The starting design was a 92-residue minibinder against pyridoxamine 5'-phosphate oxidase from an unclassified Frigoribacterium.

Target sequence: MTRDDCWRQLRRGHFGRLAMGRGPSIEIFPINYTADGQTIFLRTSVGTKTALVGASPWVGFEIDGVDDGWTWSVVVKGPLRRLVTSADLEVASELDLRSAAPGTKDQLMSIDAVSVTGRRFRSLL

Starting binder: NNMEARIRIKKVKNKLGEPAIFLEVSIKKGGEWYNFFFLVKRKDIKSKKKQEEIIEKILKRIRRRLGPEDFDEEDMKEVRKLVKEVFDYVLQ

The two are predicted to dock like this:
Amino acid sequence: MTRDDCWRQLRRGHFGRLAMGRGPSIEIFPINYTADGQTIFLRTSVGTKTALVGASPWVGFEIDGVDDGWTWSVVVKGPLRRLVTSADLEVASELDLRSAAPGTKDQLMSIDAVSVTGRRFRSLL
Amino acid sequence: NNMEARIRIKKVKNKLGEPAIFLEVSIKKGGEWYNFFFLVKRKDIKSKKKQEEIIEKILKRIRRRLGPEDFDEEDMKEVRKLVKEVFDYVLQ
């Protein structure tokens, strides 16, 4: 898949999987998102402690699907951070975002897409 | 009416350093939550005319996203009332 193909799928979707490290283990969370530019926007309580001031842990974010007998997947990697500055809030005010039930600890977060890789294979369904 | 609405606010400053409210309006319809975000100057909430313009902008954006069947006139009235209550709280 080309970079443009990957971003086309990212902009179409609204649900994916966030993967992040915690010591020797990796945690994976289902999550709603919005893609805009080269950025993935999320609302979650997950990773808020590790994304505190001065810490932007690298995470993985994955989406997949099936189109016309083709199975595809897209993986995004990059730093996860909170949206806290005035500039961040201006950008956020232009977004709409699906989610699970809003929790009191949920924060607006972003992933800068430093790495975007896509794979596609013929489905034998 | 099967709509559920929640509003959260945070006191912030805009890019010009002016006092503002970051407003999150969350609407549950059809088993899913839709979240809308607005950055509103505090001085505009104090103005009755500008406050009404902000409320109409909020309702129009939600209705554009959900459509008239999923955000009808009754839903709009309910969210309008809730936003006004939040703005009254902010001005206390």
């Amino acid at each position: 898949m080309t970079r443009d193909d990957c971003w086309r799928q990212l902009r179409r979707g609204h649900f994916g999987r966030l993967a992040m490290g915690r010591g020797p283990s990796i945690e994976i969370f289902p999550i709603n998102y919005t893609a805009d530019g080269q950025t993935i926007f999320l609302r979650t309580s997950v990773g808020t402690k590790t994304a505190l001031v001065g810490a932007s842990p690298w995470v993985g974010f994955e989406i997949d699907g099936v189109d016309d007998g083709w199975t595809w997947s897209v993986v995004v990697k990059g730093p996860l951070r909170r949206l806290v500055t005035s500039a961040d809030l201006e950008v956020a005010s232009e977004l709409d975002l699906r989610s699970a039930a809003p929790g009191t600890k949920d924060q607006l977060m972003s992933i800068d897409a430093v790495s975007v890789t896509g794979r596609r294979f013929r489905s034998l369904l | 009416n099967n709509m559920e609405a929640r509003i959260r606010i945070k006191k912030v400053k805009n890019k010009l350093g002016e006092p503002a409210i970051f407003l999150e309006v969350s609407i549950k319809k059809g088993g899913e939550w839709y979240n809308f975000f607005f950055l509103v100057k505090r001085k505009d909430i104090k103005s009755k005319k500008k406050q009404e313009e902000i409320i109409e902008k909020i309702l129009k954006r939600i209705r554009r996203r959900l459509g008239p069947e999923d955000f009808d006139e009754e839903d709009m009235k309910e969210v309008r009332k809730l936003v006004k209550e939040v703005f009254d709280y902010v001005l206390q």

The binder presented three strands and its second helix. Its third strand paired with a target strand, W33 and N35 making backbone hydrogen bonds to target S99 and L97. Binder V12, F22 and F37 formed a hydrophobic surface against target L89, A92 and L108, while E24 and E32 made salt bridges with target R43 and R98. From the helix, R61 and R65 reached the target's S93–D96 stretch. All structures and binding effects described here were model predictions, not experimental findings.

## Design 1: R61A/R65D

R61A/R65D in the binder was expected to lower affinity sharply, and no reliable pose emerged. R61 had hydrogen-bonded to the backbone of target S93 and L95, and R65 had formed a salt bridge with target D96. Alanine cannot supply those bonds, and aspartate would probably repel D96, though the two effects were not separated.

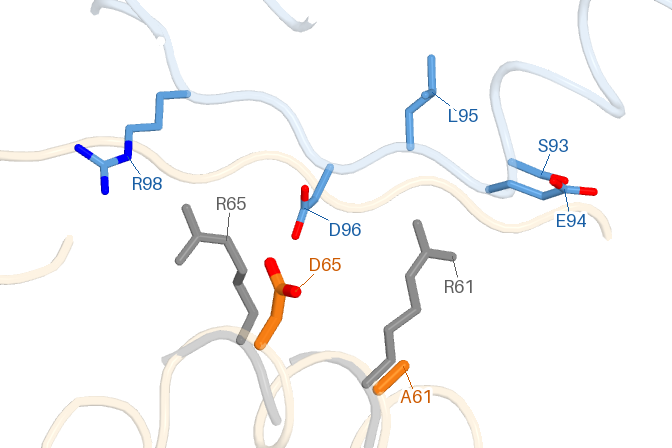
R61A/R65D laid onto the earlier pose near target S93–D96, with old side chains gray, new ones orange and target residues blue. Dashes in these pictures mark polar contacts in a single prediction; only those that persist from model to model count as bonds in the text.

## Design 2: F36S

Applied to the starting design, F36S was predicted to favor binding. On the third strand, phenylalanine had rested against target D96; serine hydrogen-bonded to it, plausibly a better match for a carboxylate. Binder F22 and F37 also gained packing against target S93. This became the working design.

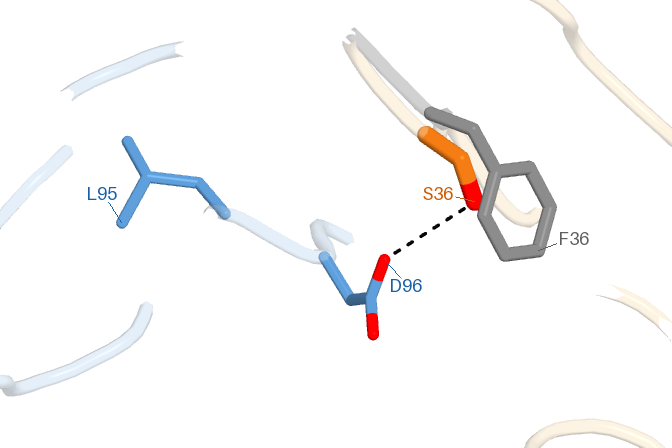
F36S beside target L95 and D96.

## Design 3: F37P/L39K

The model flagged F37P/L39K for a large loss of affinity and could not place the binder with confidence. F37 had packed against target S93, L95, L97 and L108, and L39 against target E90. Proline removes the aromatic ring and tends to disrupt strands, which probably outweighed any attraction between lysine and E90.

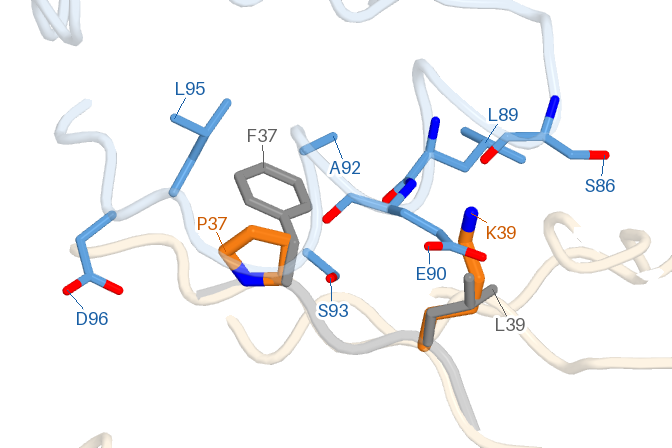
F37P/L39K laid onto the earlier pose near target L89, E90, S93 and L95.

## Design 4: R61Q

The predicted verdict on R61Q was much weaker binding. Arginine had bonded to the backbone of target S93, E94 and L95 and formed a salt bridge with D96, whereas glutamine only grazed S93. Binder F22 and F37 also lost their packing on that serine. Arginine's reach and charge seemed well suited to the end of the target helix, where backbone carbonyls are typically exposed.

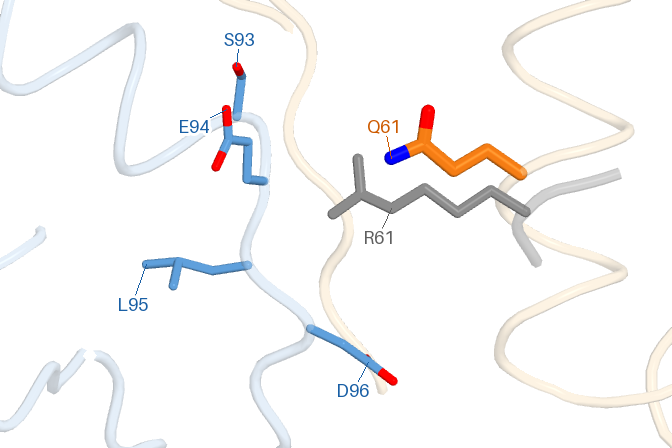
R61Q beside target S93–D96.

## Design 5: V12F/R65Q

Carrying V12F/R65Q, the binder was predicted to bind less well than the working design. On the first strand, F12 kept valine's contact with target L89 and added S86, but nearby N14 and K15 lost backbone hydrogen bonds. Q65 still touched target D96, without arginine's salt bridge or its bond to the target L97 backbone. Either substitution could have been responsible.

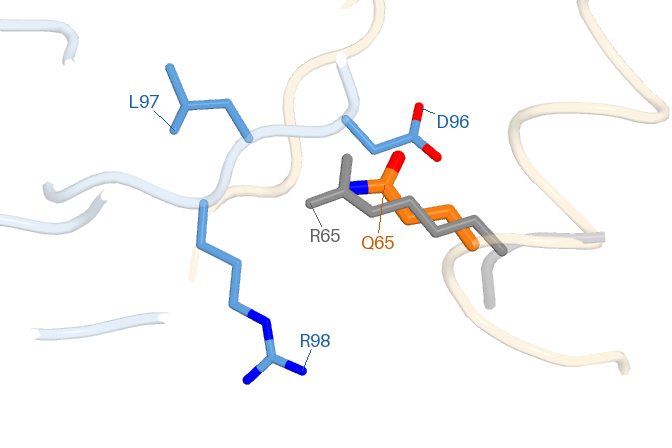
R65Q beside target D96, L97 and R98.

## Design 6: F37W/F38Y

When F37W/F38Y was introduced, the modelled complex was tighter. W37 retained packing on target L95, L97 and L108 while giving up S93; position 38 hardly met the target with either ring. Binder L39 gained contact with target L89, although S36 lost its hydrogen bond. The larger indole may have filled the leucine patch better, but it was not tested alone. Both substitutions entered the working design.

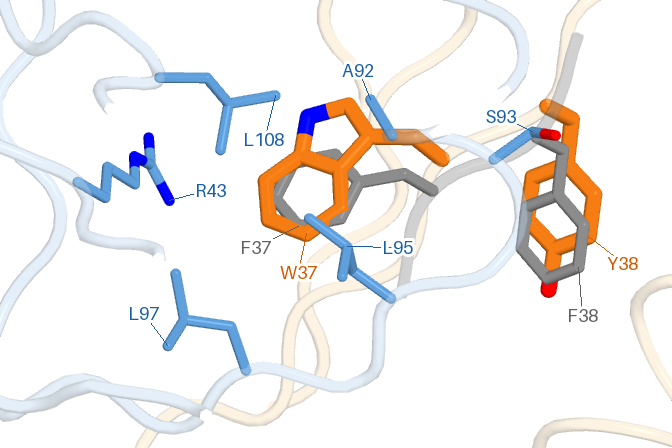
F37W/F38Y near target S93, L95, L97 and L108.

## Design 7: R61L

R61L was expected to reduce affinity severely, and it left no dependable pose. Leucine could replace neither arginine's hydrogen bonds to the backbone of target S93 and L95 nor its salt bridge with D96. Together with R61Q, this suggested that neither polarity nor bulk alone was enough here.

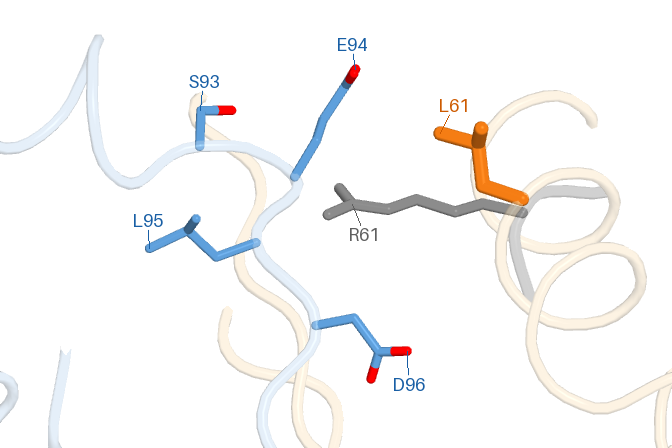
R61L beside target S93–D96.

## Design 8: N14Q/E32D

In the working design, N14Q/E32D favored predicted binding. Q14 lost the backbone hydrogen bond to target S86, while D32 kept the salt bridge with target R98 and also packed against it. Binder N35 gained packing on target L97, and L39 a backbone bond to target S93. The shorter acid may have let the strands sit closer, though its share was not isolated. Both substitutions were carried forward.

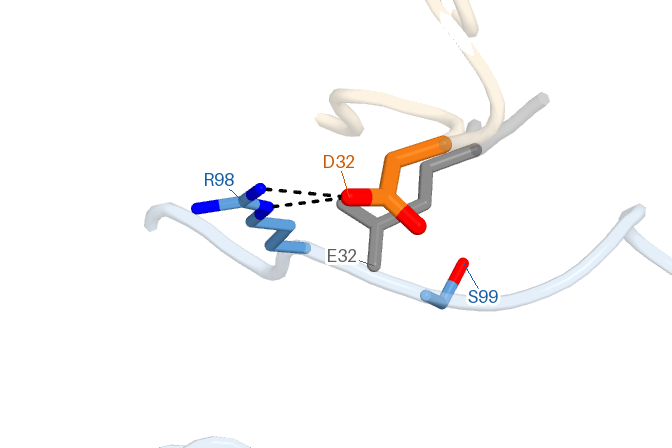
E32D beside target R98 and S99.

## Design 9: R8W/K10D

R8W/K10D was flagged for a steep predicted drop in affinity, with no trustworthy pose. From the first strand, R8 had hydrogen-bonded to the backbone of target loop residues G103, T104 and D106, a network tryptophan could hardly reproduce. D10 might have relieved the repulsion between K10 and target R82, but no benefit showed in this pairing.

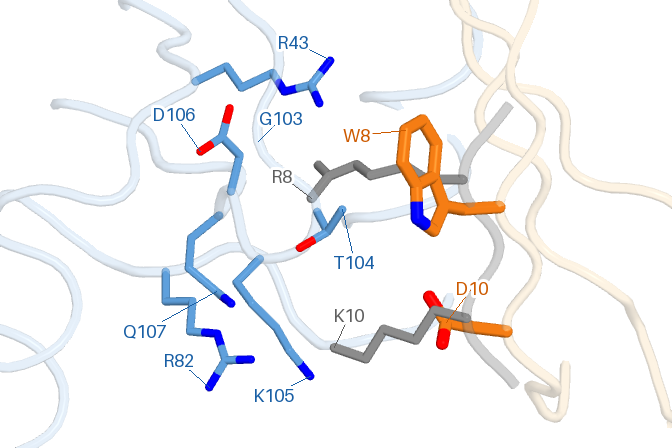
R8W/K10D near target R82 and G103–D106.

## Design 10: S26N/D32E

For S26N/D32E, the computed verdict was far poorer binding, and the pose was uncertain. S26, on the second strand, had only brushed target R43 and P102. D32E restored a glutamate that earlier designs had accommodated opposite target R98. Asparagine may have crowded the site, but the contacts did not explain so large a loss.

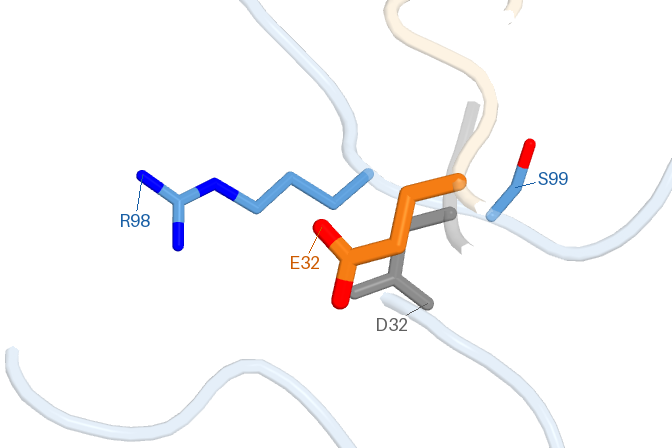
D32E beside target R98 and S99.

## Design 11: F22Y/W37F

With F22Y/W37F, the binder was greatly impaired in predicted binding and had no well-defined pose. F22, on the second strand, had packed against target L89, A92 and L108, next to W37 on the leucine patch. Phenylalanine had served at position 37 before, so a tyrosine hydroxyl in nonpolar surroundings was a plausible cause, perhaps compounded by losing the indole.

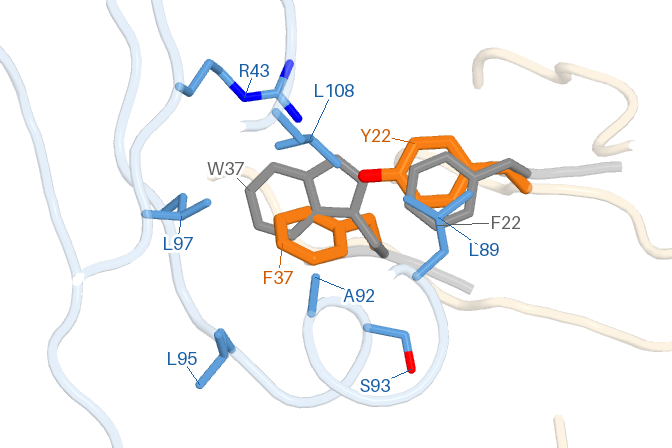
F22Y/W37F against target L89, A92, L95, L97 and L108.

## Design 12: R8M/Y38I

Once R8M/Y38I was introduced, the predicted complex was much weaker and its arrangement unresolved. Methionine is long and flexible but cannot donate arginine's hydrogen bonds to the target's G103–D106 loop. Y38 had scarcely touched target S93, so any cost of isoleucine was probably indirect.

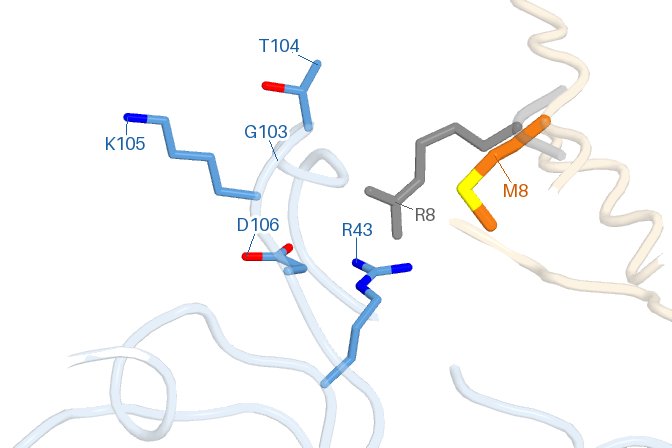
R8M laid onto the earlier pose near target R43 and G103–D106.

## Design 13: E24A/N35D

E24A/N35D was expected to cut affinity heavily, and no convincing pose remained. Alanine removed the salt bridge from E24 to target R43. N35 had hydrogen-bonded to target R43, S99 and the L97 backbone. Aspartate might still attract R43 but lacks the amide's hydrogen-bond donor, so both substitutions may have damaged this polar cluster.

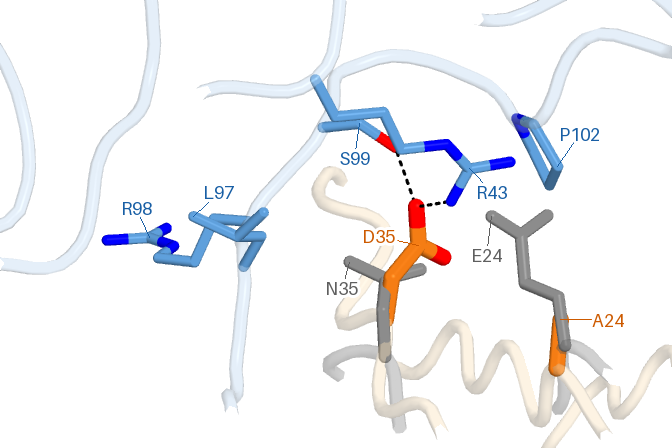
E24A/N35D near target R43, L97 and S99.

## Design 14: E24S/L39I

Applied to the working design, E24S/L39I strongly disfavored modelled binding, leaving the pose in doubt. Serine, like alanine, could not form the salt bridge with target R43. L39 had packed on target L89 and made a backbone bond to S93, which isoleucine's different branching might have disturbed. Neither replacement of E24 was tested alone.

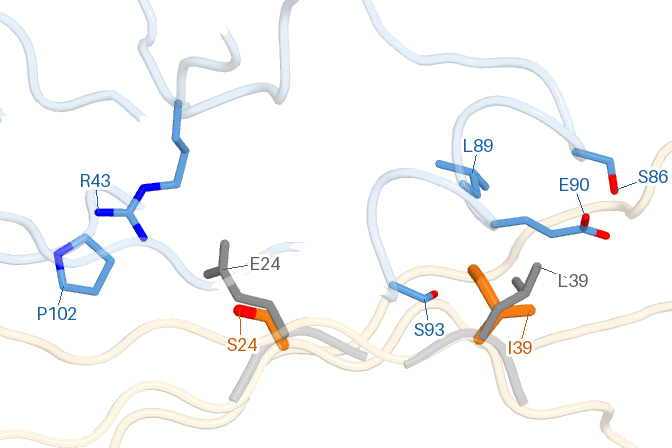
E24S/L39I laid onto the earlier pose near target R43, L89 and S93.

## Design 15: F22T

The prediction flagged a major affinity loss for F22T, with no secure placement of the binder. Threonine is too small and polar to replace a phenyl ring spanning target L89, A92 and L108. As a single substitution, it tied the loss directly to position 22.

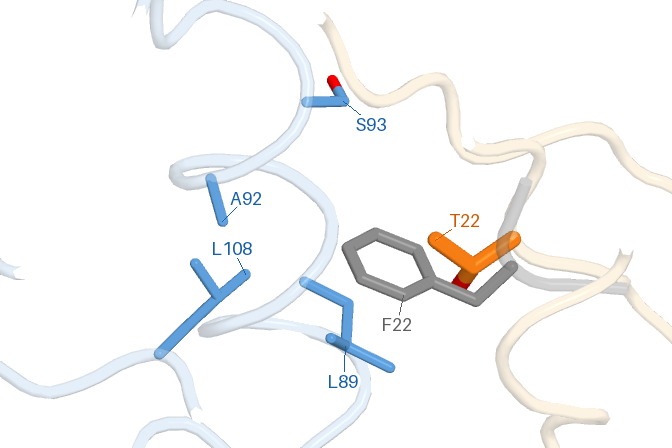
F22T beside target L89, A92 and L108.

## Design 16: R8H/D32E

The modelled verdict on R8H/D32E was greatly worsened binding. H8 still packed on target T104 but made none of arginine's backbone bonds to that loop, and a new bond from binder R6 to target P102 did not make up the deficit. E32 kept the salt bridge with target R98 but lost the packing, and the contacts that N35 and L39 had gained in design 8 disappeared. Both substitutions probably contributed.

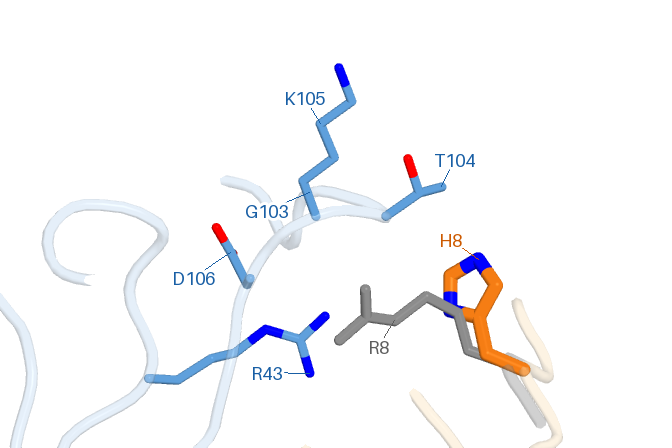
R8H beside target R43 and G103–D106.

## Design 17: V12T/F22L

Carrying V12T/F22L, the binder fell far behind the working design in predicted binding and could not be positioned reliably. Both original residues had packed on target L89. Threonine put a hydroxyl into that contact, while leucine, although hydrophobic, may have been too small to cover target A92 and L108 as well.

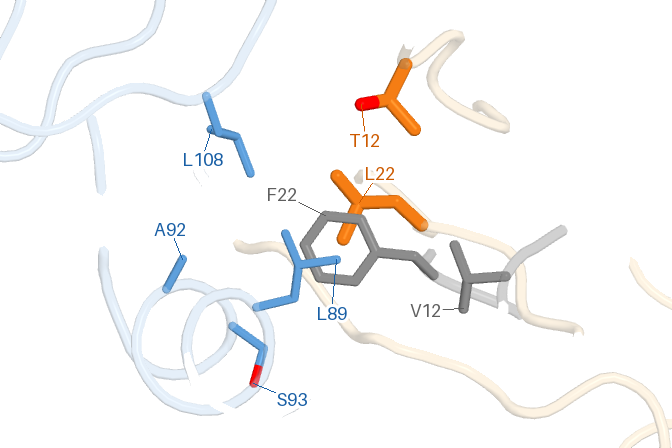
V12T/F22L near target L89, A92 and L108.

## Design 18: V12A/Y38L

When V12A/Y38L was introduced, the computed complex was far weaker, with no credible pose. Alanine probably fell short of target L89, which valine had reached. The slight contact of Y38 with target S93 explained little, although its ring may have supported the binder's own fold.

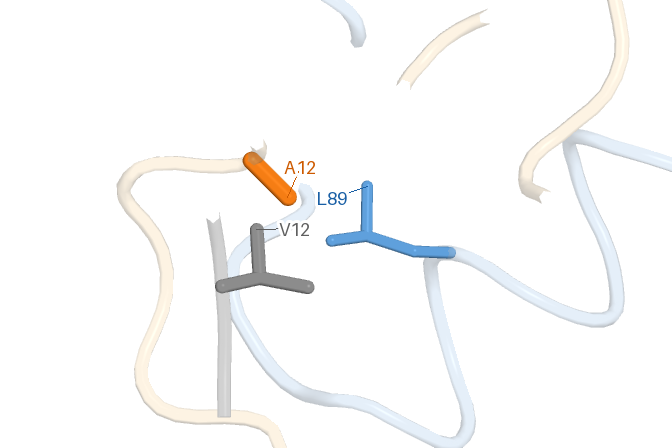
V12A beside target L89.

## What the target asked of a binder

The best design overall was design 8, which carried N14Q/E32D/F36S/F37W/F38Y. It had a confidently modelled interface and was predicted to bind far better than the starting design.

Final binder: NNMEARIRIKKVKQKLGEPAIFLEVSIKKGGDWYNSWYLVKRKDIKSKKKQEEIIEKILKRIRRRLGPEDFDEEDMKEVRKLVKEVFDYVLQ

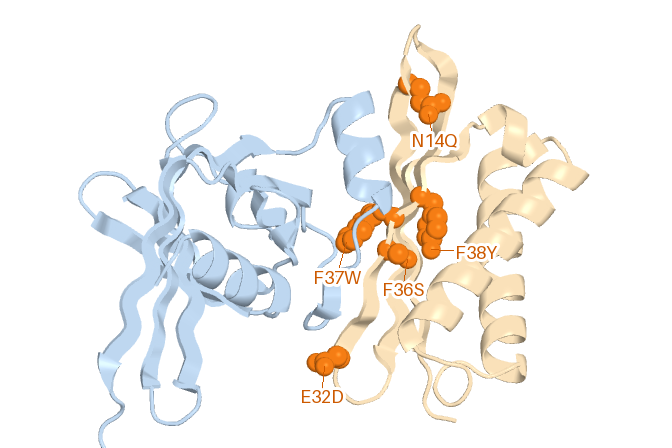
The final complex, with the target pale blue, the binder pale orange and side chains that differ from the start as orange spheres.

The predictions favored a binder strand paired with target L97–S99 through W33 and N35, beside a hydrophobic surface covering target L89, A92, L95, L97 and L108. That surface was best served by phenylalanine at binder position 22 and tryptophan at 37, flanked by V12 and L39. Serine was preferred to phenylalanine at 36, even though its hydrogen bond did not persist.

Around this core, the predictions favored complementary charges and long hydrogen-bond donors: binder R61 at the end of the target helix, R65 at target D96, R8 on the target's G103–D106 loop, E24 and N35 at target R43, and D32 at target R98. The evidence was firmest for F22, S36 and R61, where single substitutions were tested; the other preferences rested on paired changes.

The changes to avoid, by these predictions, were replacing the three anchoring arginines, removing the acid opposite target R43, putting proline in the pairing strand, and making the hydrophobic surface smaller or more polar.